# A nanobody on the helices of a PhoU domain

The starting design is a 117-residue nanobody that sits against a largely helical, glutamate-rich surface of a bacterial PhoU domain-containing protein.

Target: MYHLLNELFEGVYQGLEMAVCAVRENNQTVAQEVVAMKEEVNRRTQAELERQSHSLAQGDGARLDVLNAEFELTDKLKRIYSLSKRIAKYWL

Starting design: QVQLAESGGGLVQPGGSLRLSCSASGGTDNITVMGWYRQAPGKQRELVASIGMRSSGFTNYADSVKGRFTISRDNVEKRVYLEMNNLKPEDTAVYYCNAIEDGKQYWGQGTQVTVSS

The two are predicted to dock like this:
Amino acid sequence: MYHLLNELFEGVYQGLEMAVCAVRENNQTVAQEVVAMKEEVNRRTQAELERQSHSLAQGDGARLDVLNAEFELTDKLKRIYSLSKRIAKYWL
Amino acid sequence: QVQLAESGGGLVQPGGSLRLSCSASGGTDNITVMGWYRQAPGKQRELVASIGMRSSGFTNYADSVKGRFTISRDNVEKRVYLEMNNLKPEDTAVYYCNAIEDGKQYWGQGTQVTVSS
Repeated sequence: MYHLLNELFEGVYQGLEMAVCAVRENNQTVAQEVVAMKEEVNRRTQAELERQSHSLAQGDGARLDVLNAEFELTDKLKRIYSLSKRIAKYWL
Repeated sequence: QVQLAESGGGLVQPGGSLRLSCSASGGTDNITVMGWYRQAPGKQRELVASIGMRSSGFTNYADSVKGRFTISRDNVEKRVYLEMNNLKPEDTAVYYCNAIEDGKQYWGQGTQVTVSS
């Protein structure tokens, strides 16, 4: 159930850590690496949203609160990557 | 504090291959990214390849090495490898292992790669 969400989390975590490193080390190369992650983060986000949409379509009412939490987490993770990328772009 | 040790550099003819290795020690639990940079005489240090060191990592390559170099990892032992194939004279440089831990970069001492006929 959480494999795709965890893969998204790990990608976003790597991007944030690298954005922090770009700022701390004043390193344009690390900043470029953060920007280069965009397509993979988007792919992982889309995969998780598709999993969530399929789960919702199955009509399990007992799991609706979980699905809502997963949607919010996915949105927050995507926003964190977007911020990481914006930080990195300022250092380019 | 993270310490990095490189090995595997050397002299090779154009078209040849080398495999670089790097091991991390000294407080490695929070290493997020490892990779390779290189610096040729009179040039700035540039990225060659990087790989995420957590359970699901993203790889990145410099355009100049795509299709010729492959980075791989052992994230349990905190080691990374760079397989360099079809080497060209422009690949001549000191290759540095790099790690990012808690937002800080750490560097090895470097290993010389020389591609010359």

Residues are numbered sequentially along each chain, without an antibody numbering scheme. CDR1 rests on target Tyr13, Gln14, Glu17 and Met18, and CDR2 reaches from Glu7 across to Glu40. CDR3 covers the target around Cys21 and Arg24, while the framework meets Thr29 and Glu33.

All structures and effects are computed, with each outcome reflecting how a prediction model rates the interface. Every trial alters the working design, the best so far, and is compared with it.

## The CDR2 and CDR3 loops

Trial 1. Phe58 in CDR2 packs against target Met37 and Glu40, and its backbone hydrogen-bonds to Gln14. What does Phe58→Thr do?

Prediction: Binding is predicted to weaken greatly, and no reliable pose emerges. Threonine is probably too small and polar for this patch.

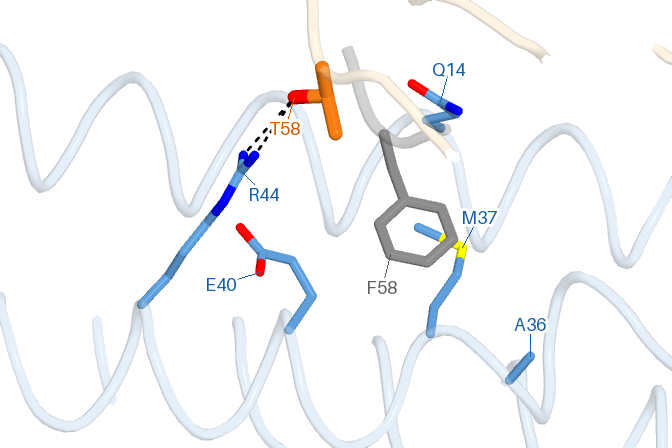
Phe58→Thr near target Gln14, Met37 and Glu40, with the old side chain gray, the new one orange and target residues blue. These views use one predicted model apiece and draw its polar contacts as dashes; the text goes by what most predictions agree on, which may be fewer bonds.

Trial 2. Ser56 in CDR2 lies against target Glu7 and Glu10. How does Ser56→His fare?

Prediction: The modelled interface improves, and His56 joins the working design. It packs on Glu7, and its backbone hydrogen-bonds to target Arg44. The larger polar ring may cover this acidic surface better.

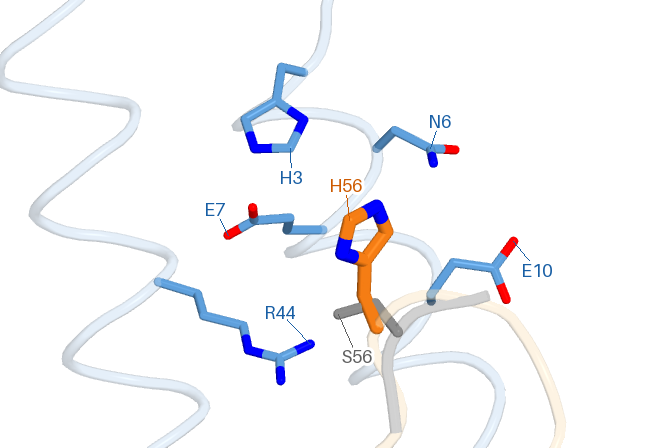
Ser56→His near target Glu7, Glu10 and Arg44.

Trial 3. Ser55 in CDR2 grazes target Asn6 and Glu10. Asp102 in CDR3 makes backbone hydrogen bonds to target Glu17 and Arg24, with its charge close to Glu17. What follows from Ser55→Pro with Asp102→Asn?

Prediction: The pair is a predicted gain and is kept. Pro55 only brushes Glu10, and Asn102 retains the Arg24 bond. Relief of charge repulsion or a stiffer CDR2 could be responsible, but the two effects cannot be separated.

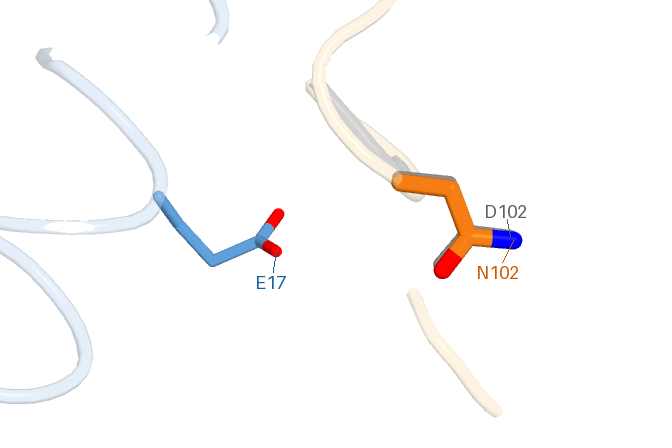
Asp102→Asn beside target Glu17.

Trial 4. In the working design, His56 touches target Glu7, Glu10 and Arg44. Gln105 in CDR3 packs on target Cys21 and Glu25 and hydrogen-bonds to Glu25 and Asn27. What about His56→Ser with Gln105→Arg?

Prediction: This ranks worse. Arg105 forms a salt bridge with Glu25 but gives up Cys21 and Asn27. Ser56 keeps the contacts of His56, so the Arg44 bond does not require histidine. Either substitution could carry the cost.

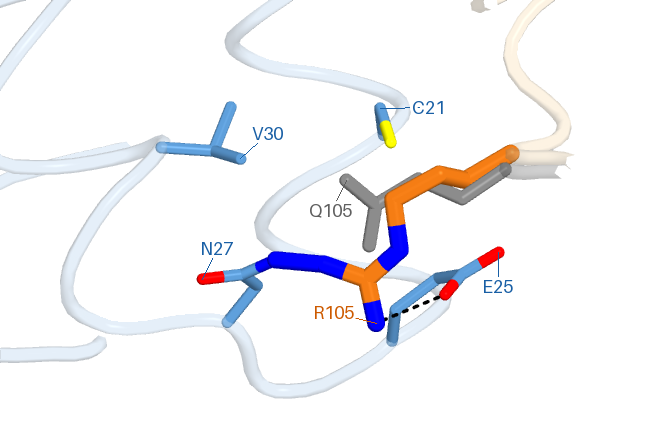
Gln105→Arg near target Cys21, Glu25 and Asn27.

Trial 5. Gly57 in CDR2 makes only faint contact with target Gln14 and Arg44. What happens with Gly57→Asn?

Prediction: A large predicted loss follows. The nanobody docks differently, with the Asn57 backbone bonded to target Gln46. The original fit may depend on glycine's small size or backbone freedom.

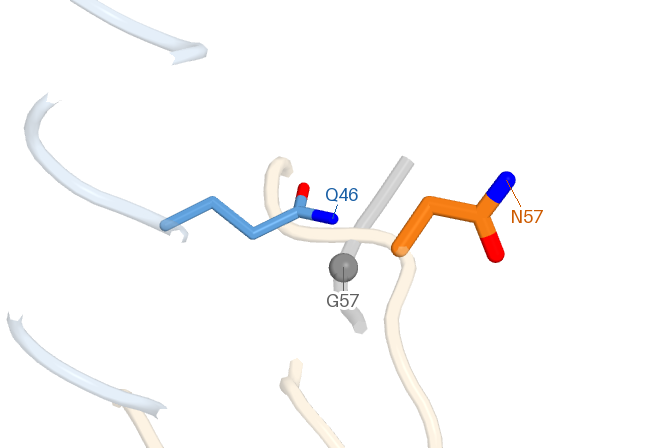
Gly57→Asn in overlaid models, with target Gln46.

Trial 6. His56 packs on target Glu7 and Glu10 and bonds to Arg44 through its backbone. What is the effect of His56→Gly?

Prediction: Binding is predicted to weaken. The Arg44 bond survives but the packing on both glutamates disappears, suggesting that the side chain contributes.

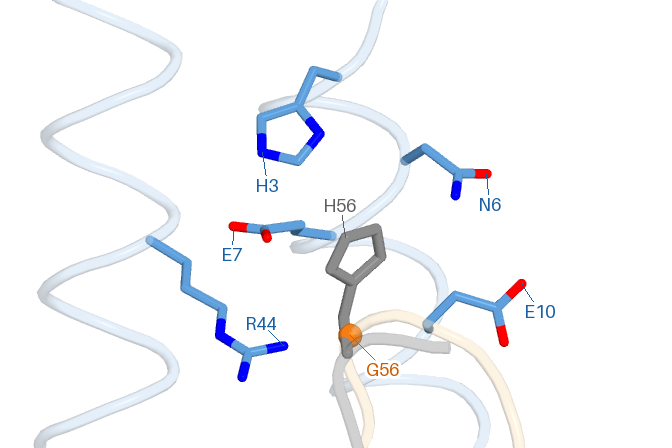
His56→Gly near target Glu7, Glu10 and Arg44.

Trial 7. Phe58 rests on target Met37 and Glu40. How does Phe58→Asp compare?

Prediction: It ranks far worse. The pose changes, leaving Asp58 with a backbone bond to target Glu50 and close to its like charge. A carboxylate probably suits neither the nonpolar Met37 nor the acidic Glu40 at the original site.

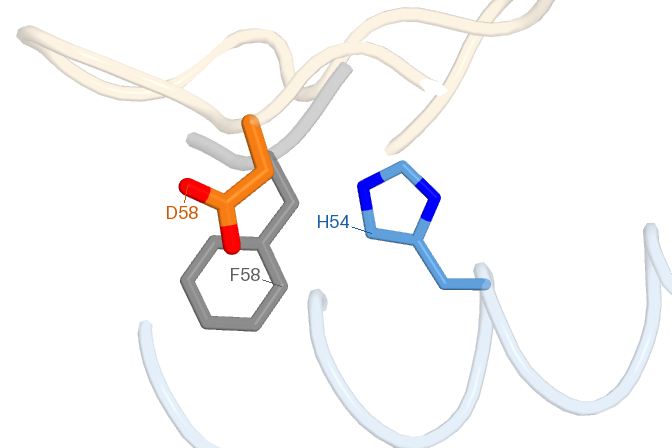
Phe58→Asp in overlaid models, with target His54.

## Around target Glu33, Glu25 and Glu10

Trial 8. Ser50 in CDR2 hydrogen-bonds to target Glu33. What does Ser50→Gln bring?

Prediction: The modelled interface deteriorates sharply. Gln50 merely skims target Met18 and Glu33, the hydrogen bond is gone, and binder Tyr37 loses its packing on target Thr29. A short side chain seems better placed to make this bond.

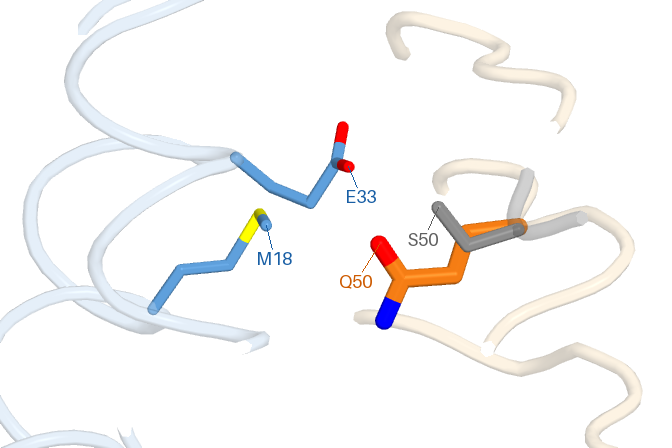
Ser50→Gln near target Met18 and Glu33.

Trial 9. His56 sits on target Glu7 and Glu10, while Gln105 contacts target Cys21, Glu25 and Asn27. How do His56→Gly and Gln105→Arg fare together?

Prediction: The predicted loss is large. Arg105 forms a salt bridge with Glu25, and binder Tyr37 gains a hydrogen bond to target Glu33. However, the packing at position 56, the Asn27 bond and the bond from binder Asn102 to target Arg24 all vanish. Gly56 alone costs less, so arginine appears to add to the damage.

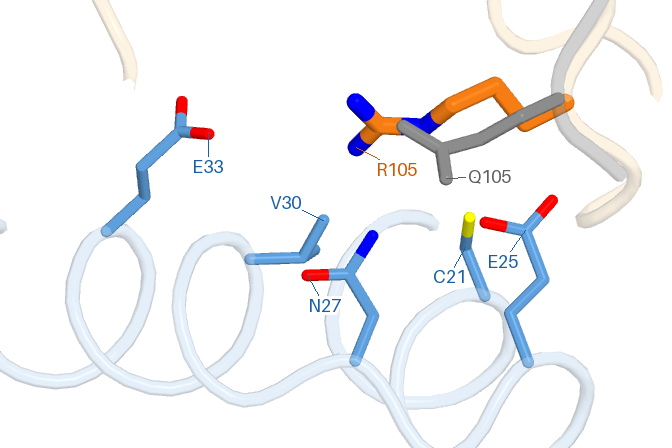
Gln105→Arg near target Cys21, Glu25 and Asn27.

Trial 10. Arg54 in CDR2 packs on target Glu10 and Tyr13 and forms a salt bridge with Glu10. What does Arg54→Tyr do?

Prediction: Binding is predicted to weaken markedly. Tyr54 packs on the same residues without the salt bridge, and binder His56 trades packing on Glu10 for hydrogen bonds to it. These apparently cannot replace the charge pair.

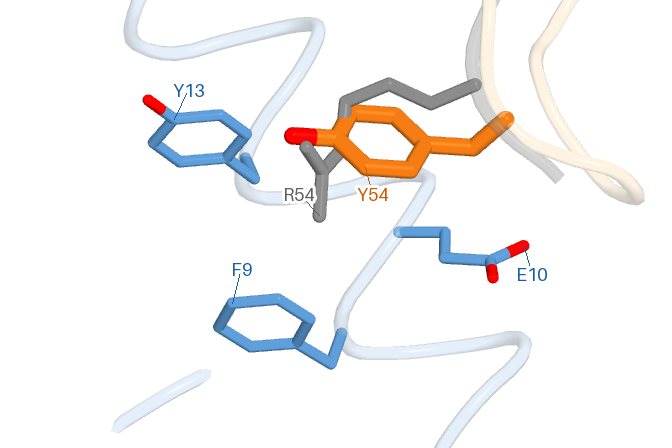
Arg54→Tyr near target Glu10 and Tyr13.

Trial 11. Arg54 pairs with target Glu10, which Pro55 only brushes. What comes of Arg54→Leu with Pro55→Lys?

Prediction: The combination ranks worse. Leu54 still packs on target Glu10 and Tyr13, and the backbones of Lys55 and His56 bond to Glu10. Lysine supplies no replacement salt bridge, which may explain the result, though neither substitution is tested alone.

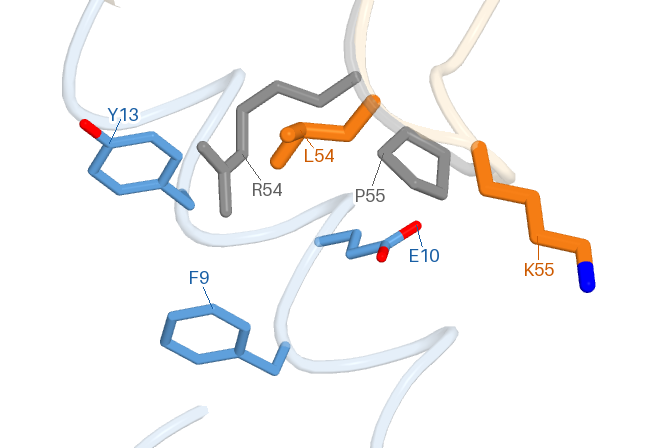
Arg54→Leu and Pro55→Lys near target Glu10 and Tyr13.

Trial 12. Ser50 bonds to target Glu33, and the Asn102 backbone to target Arg24. What is the outcome of Ser50→Arg with Asn102→Ser?

Prediction: The modelled interface deteriorates. Arg50 packs on target Met18 and forms a salt bridge with Glu33, while Ser102 loses the Arg24 bond. Binder Gln105 also swaps its hydrogen bond to target Asn27 for one to Glu25. The loosened CDR3 or the bulk at position 50 could be the cause.

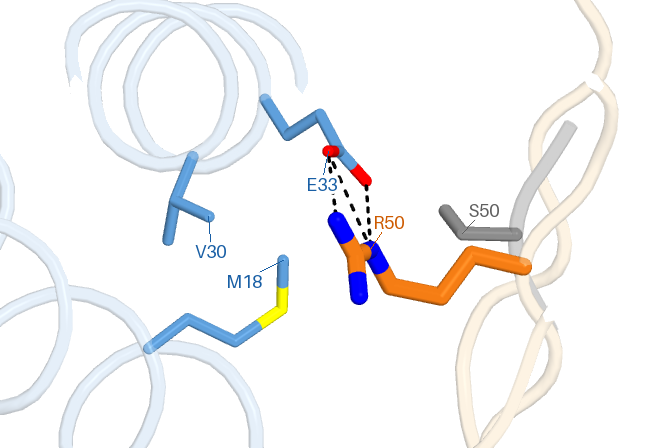
Ser50→Arg near target Met18 and Glu33.

## Along the helical face

Trial 13. Gly52 in CDR2 lies just within reach of target Gln14. How does Gly52→Leu fare?

Prediction: It ranks far worse, and the model cannot place the nanobody with confidence. There may be no room for a side chain here.

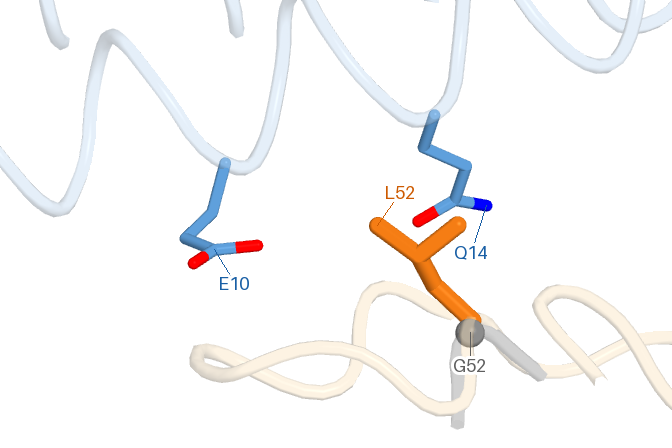
Gly52→Leu in overlaid models, near target Glu10 and Gln14.

Trial 14. Arg54 lies on target Tyr13 and pairs with Glu10. What about Arg54→His?

Prediction: The result is a predicted loss. His54 preserves the packing and binder His56 gains hydrogen bonds to Glu10, but the salt bridge is absent. Histidine is shorter and mostly neutral, which again points to arginine's charge and reach.

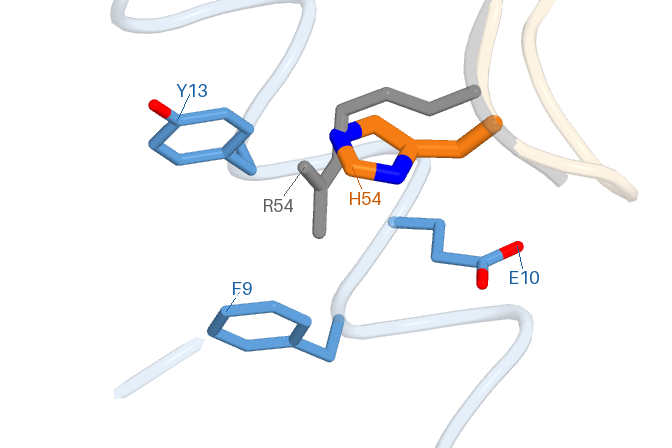
Arg54→His near target Glu10 and Tyr13.

Trial 15. The backbone of Gly103 in CDR3 hydrogen-bonds to target Glu17. What follows from Gly103→Glu?

Prediction: Binding is predicted to weaken. Glu103 packs on target Glu17 and Val20, but loses the backbone bond and brings two negative charges together. Those costs probably outweigh the added packing.

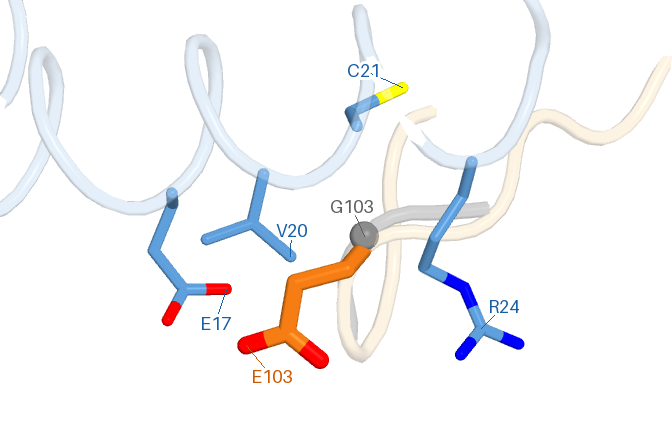
Gly103→Glu near target Glu17 and Val20.

Trial 16. Phe58 covers target Met37 and Glu40, with a backbone bond to Gln14. What does Phe58→Ile do?

Prediction: Binding is predicted to strengthen, and Ile58 enters the working design. It keeps those contacts and adds packing on target Gly11 and Arg44, while binder Tyr37 gains a hydrogen bond to target Glu33. A branched hydrocarbon seems to fit better than a flat ring. Threonine is also branched, so nonpolar bulk probably matters too.

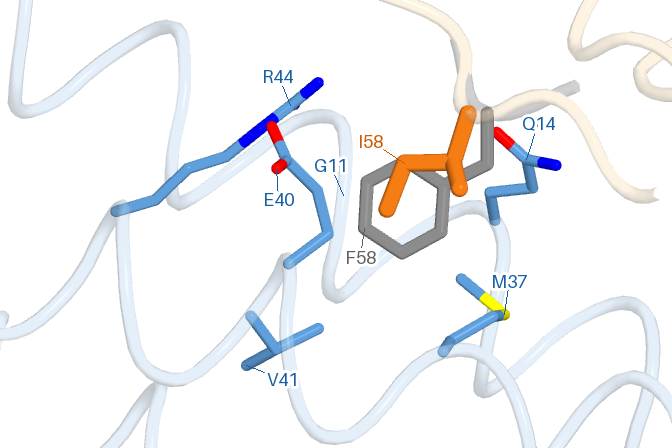
Phe58→Ile near target Gly11, Gln14, Met37, Glu40 and Arg44.

Trial 17. Gly52 makes only a glancing contact with target Gln14. What is the effect of Gly52→Ala?

Prediction: The modelled interface deteriorates greatly. The nanobody adopts another pose, with Ala52 against target Glu33. Even a methyl group appears to disturb the close approach or the loop's shape.

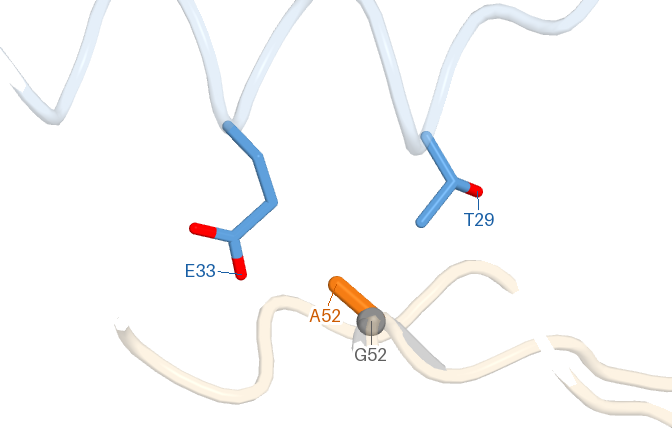
Gly52→Ala in overlaid models, near target Thr29 and Glu33.

Trial 18. Pro55 brushes target Glu10, and His56 contacts target Glu7, Glu10 and Arg44. How do Pro55→Ala and His56→Tyr compare with the working design?

Prediction: The pair brings a large predicted loss and yields no dependable pose. With no contacts to interpret, the cause remains open.

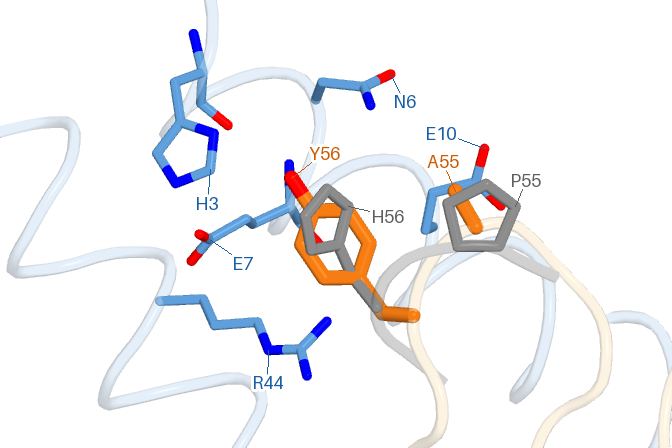
Pro55→Ala and His56→Tyr in overlaid models, near target Glu7, Glu10 and Arg44.

## The whole interface

The best design overall comes from trial 16 and carries Ser55→Pro, Ser56→His, Phe58→Ile and Asp102→Asn. It ranks far better than the start, and its interface is predicted with confidence.

Final design: QVQLAESGGGLVQPGGSLRLSCSASGGTDNITVMGWYRQAPGKQRELVASIGMRPHGITNYADSVKGRFTISRDNVEKRVYLEMNNLKPEDTAVYYCNAIENGKQYWGQGTQVTVSS

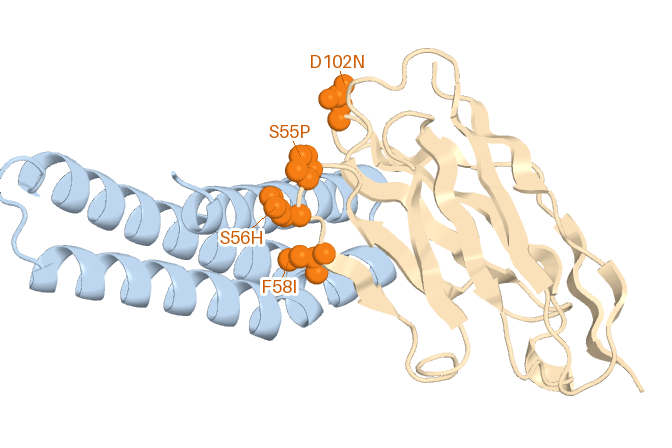
The final complex, with the target pale blue, the binder pale orange and side chains that differ from the start as orange spheres.

For this target, the predictions favor an interface carried largely by CDR2. Position 58 prefers a sizeable nonpolar side chain, with isoleucine the best of those tried against target Met37 and its neighbors. Position 54 prefers arginine paired with target Glu10, position 56 histidine over Glu7 and Glu10, and position 50 a short serine bonded to Glu33.

In CDR3, they favor Gly103 against target Glu17 and Gln105 reaching target Cys21, Glu25 and Asn27. Asn102 and Pro55 are supported only as a pair.

The predictions argue against enlarging the binder's Gly52 or Gly57, placing small polar residues at 58, and bringing acidic side chains near the target's glutamates. Adding positive charge is no guarantee either, since every variant with a new salt bridge from position 50 or 105 ranks worse, though each also carries a second substitution.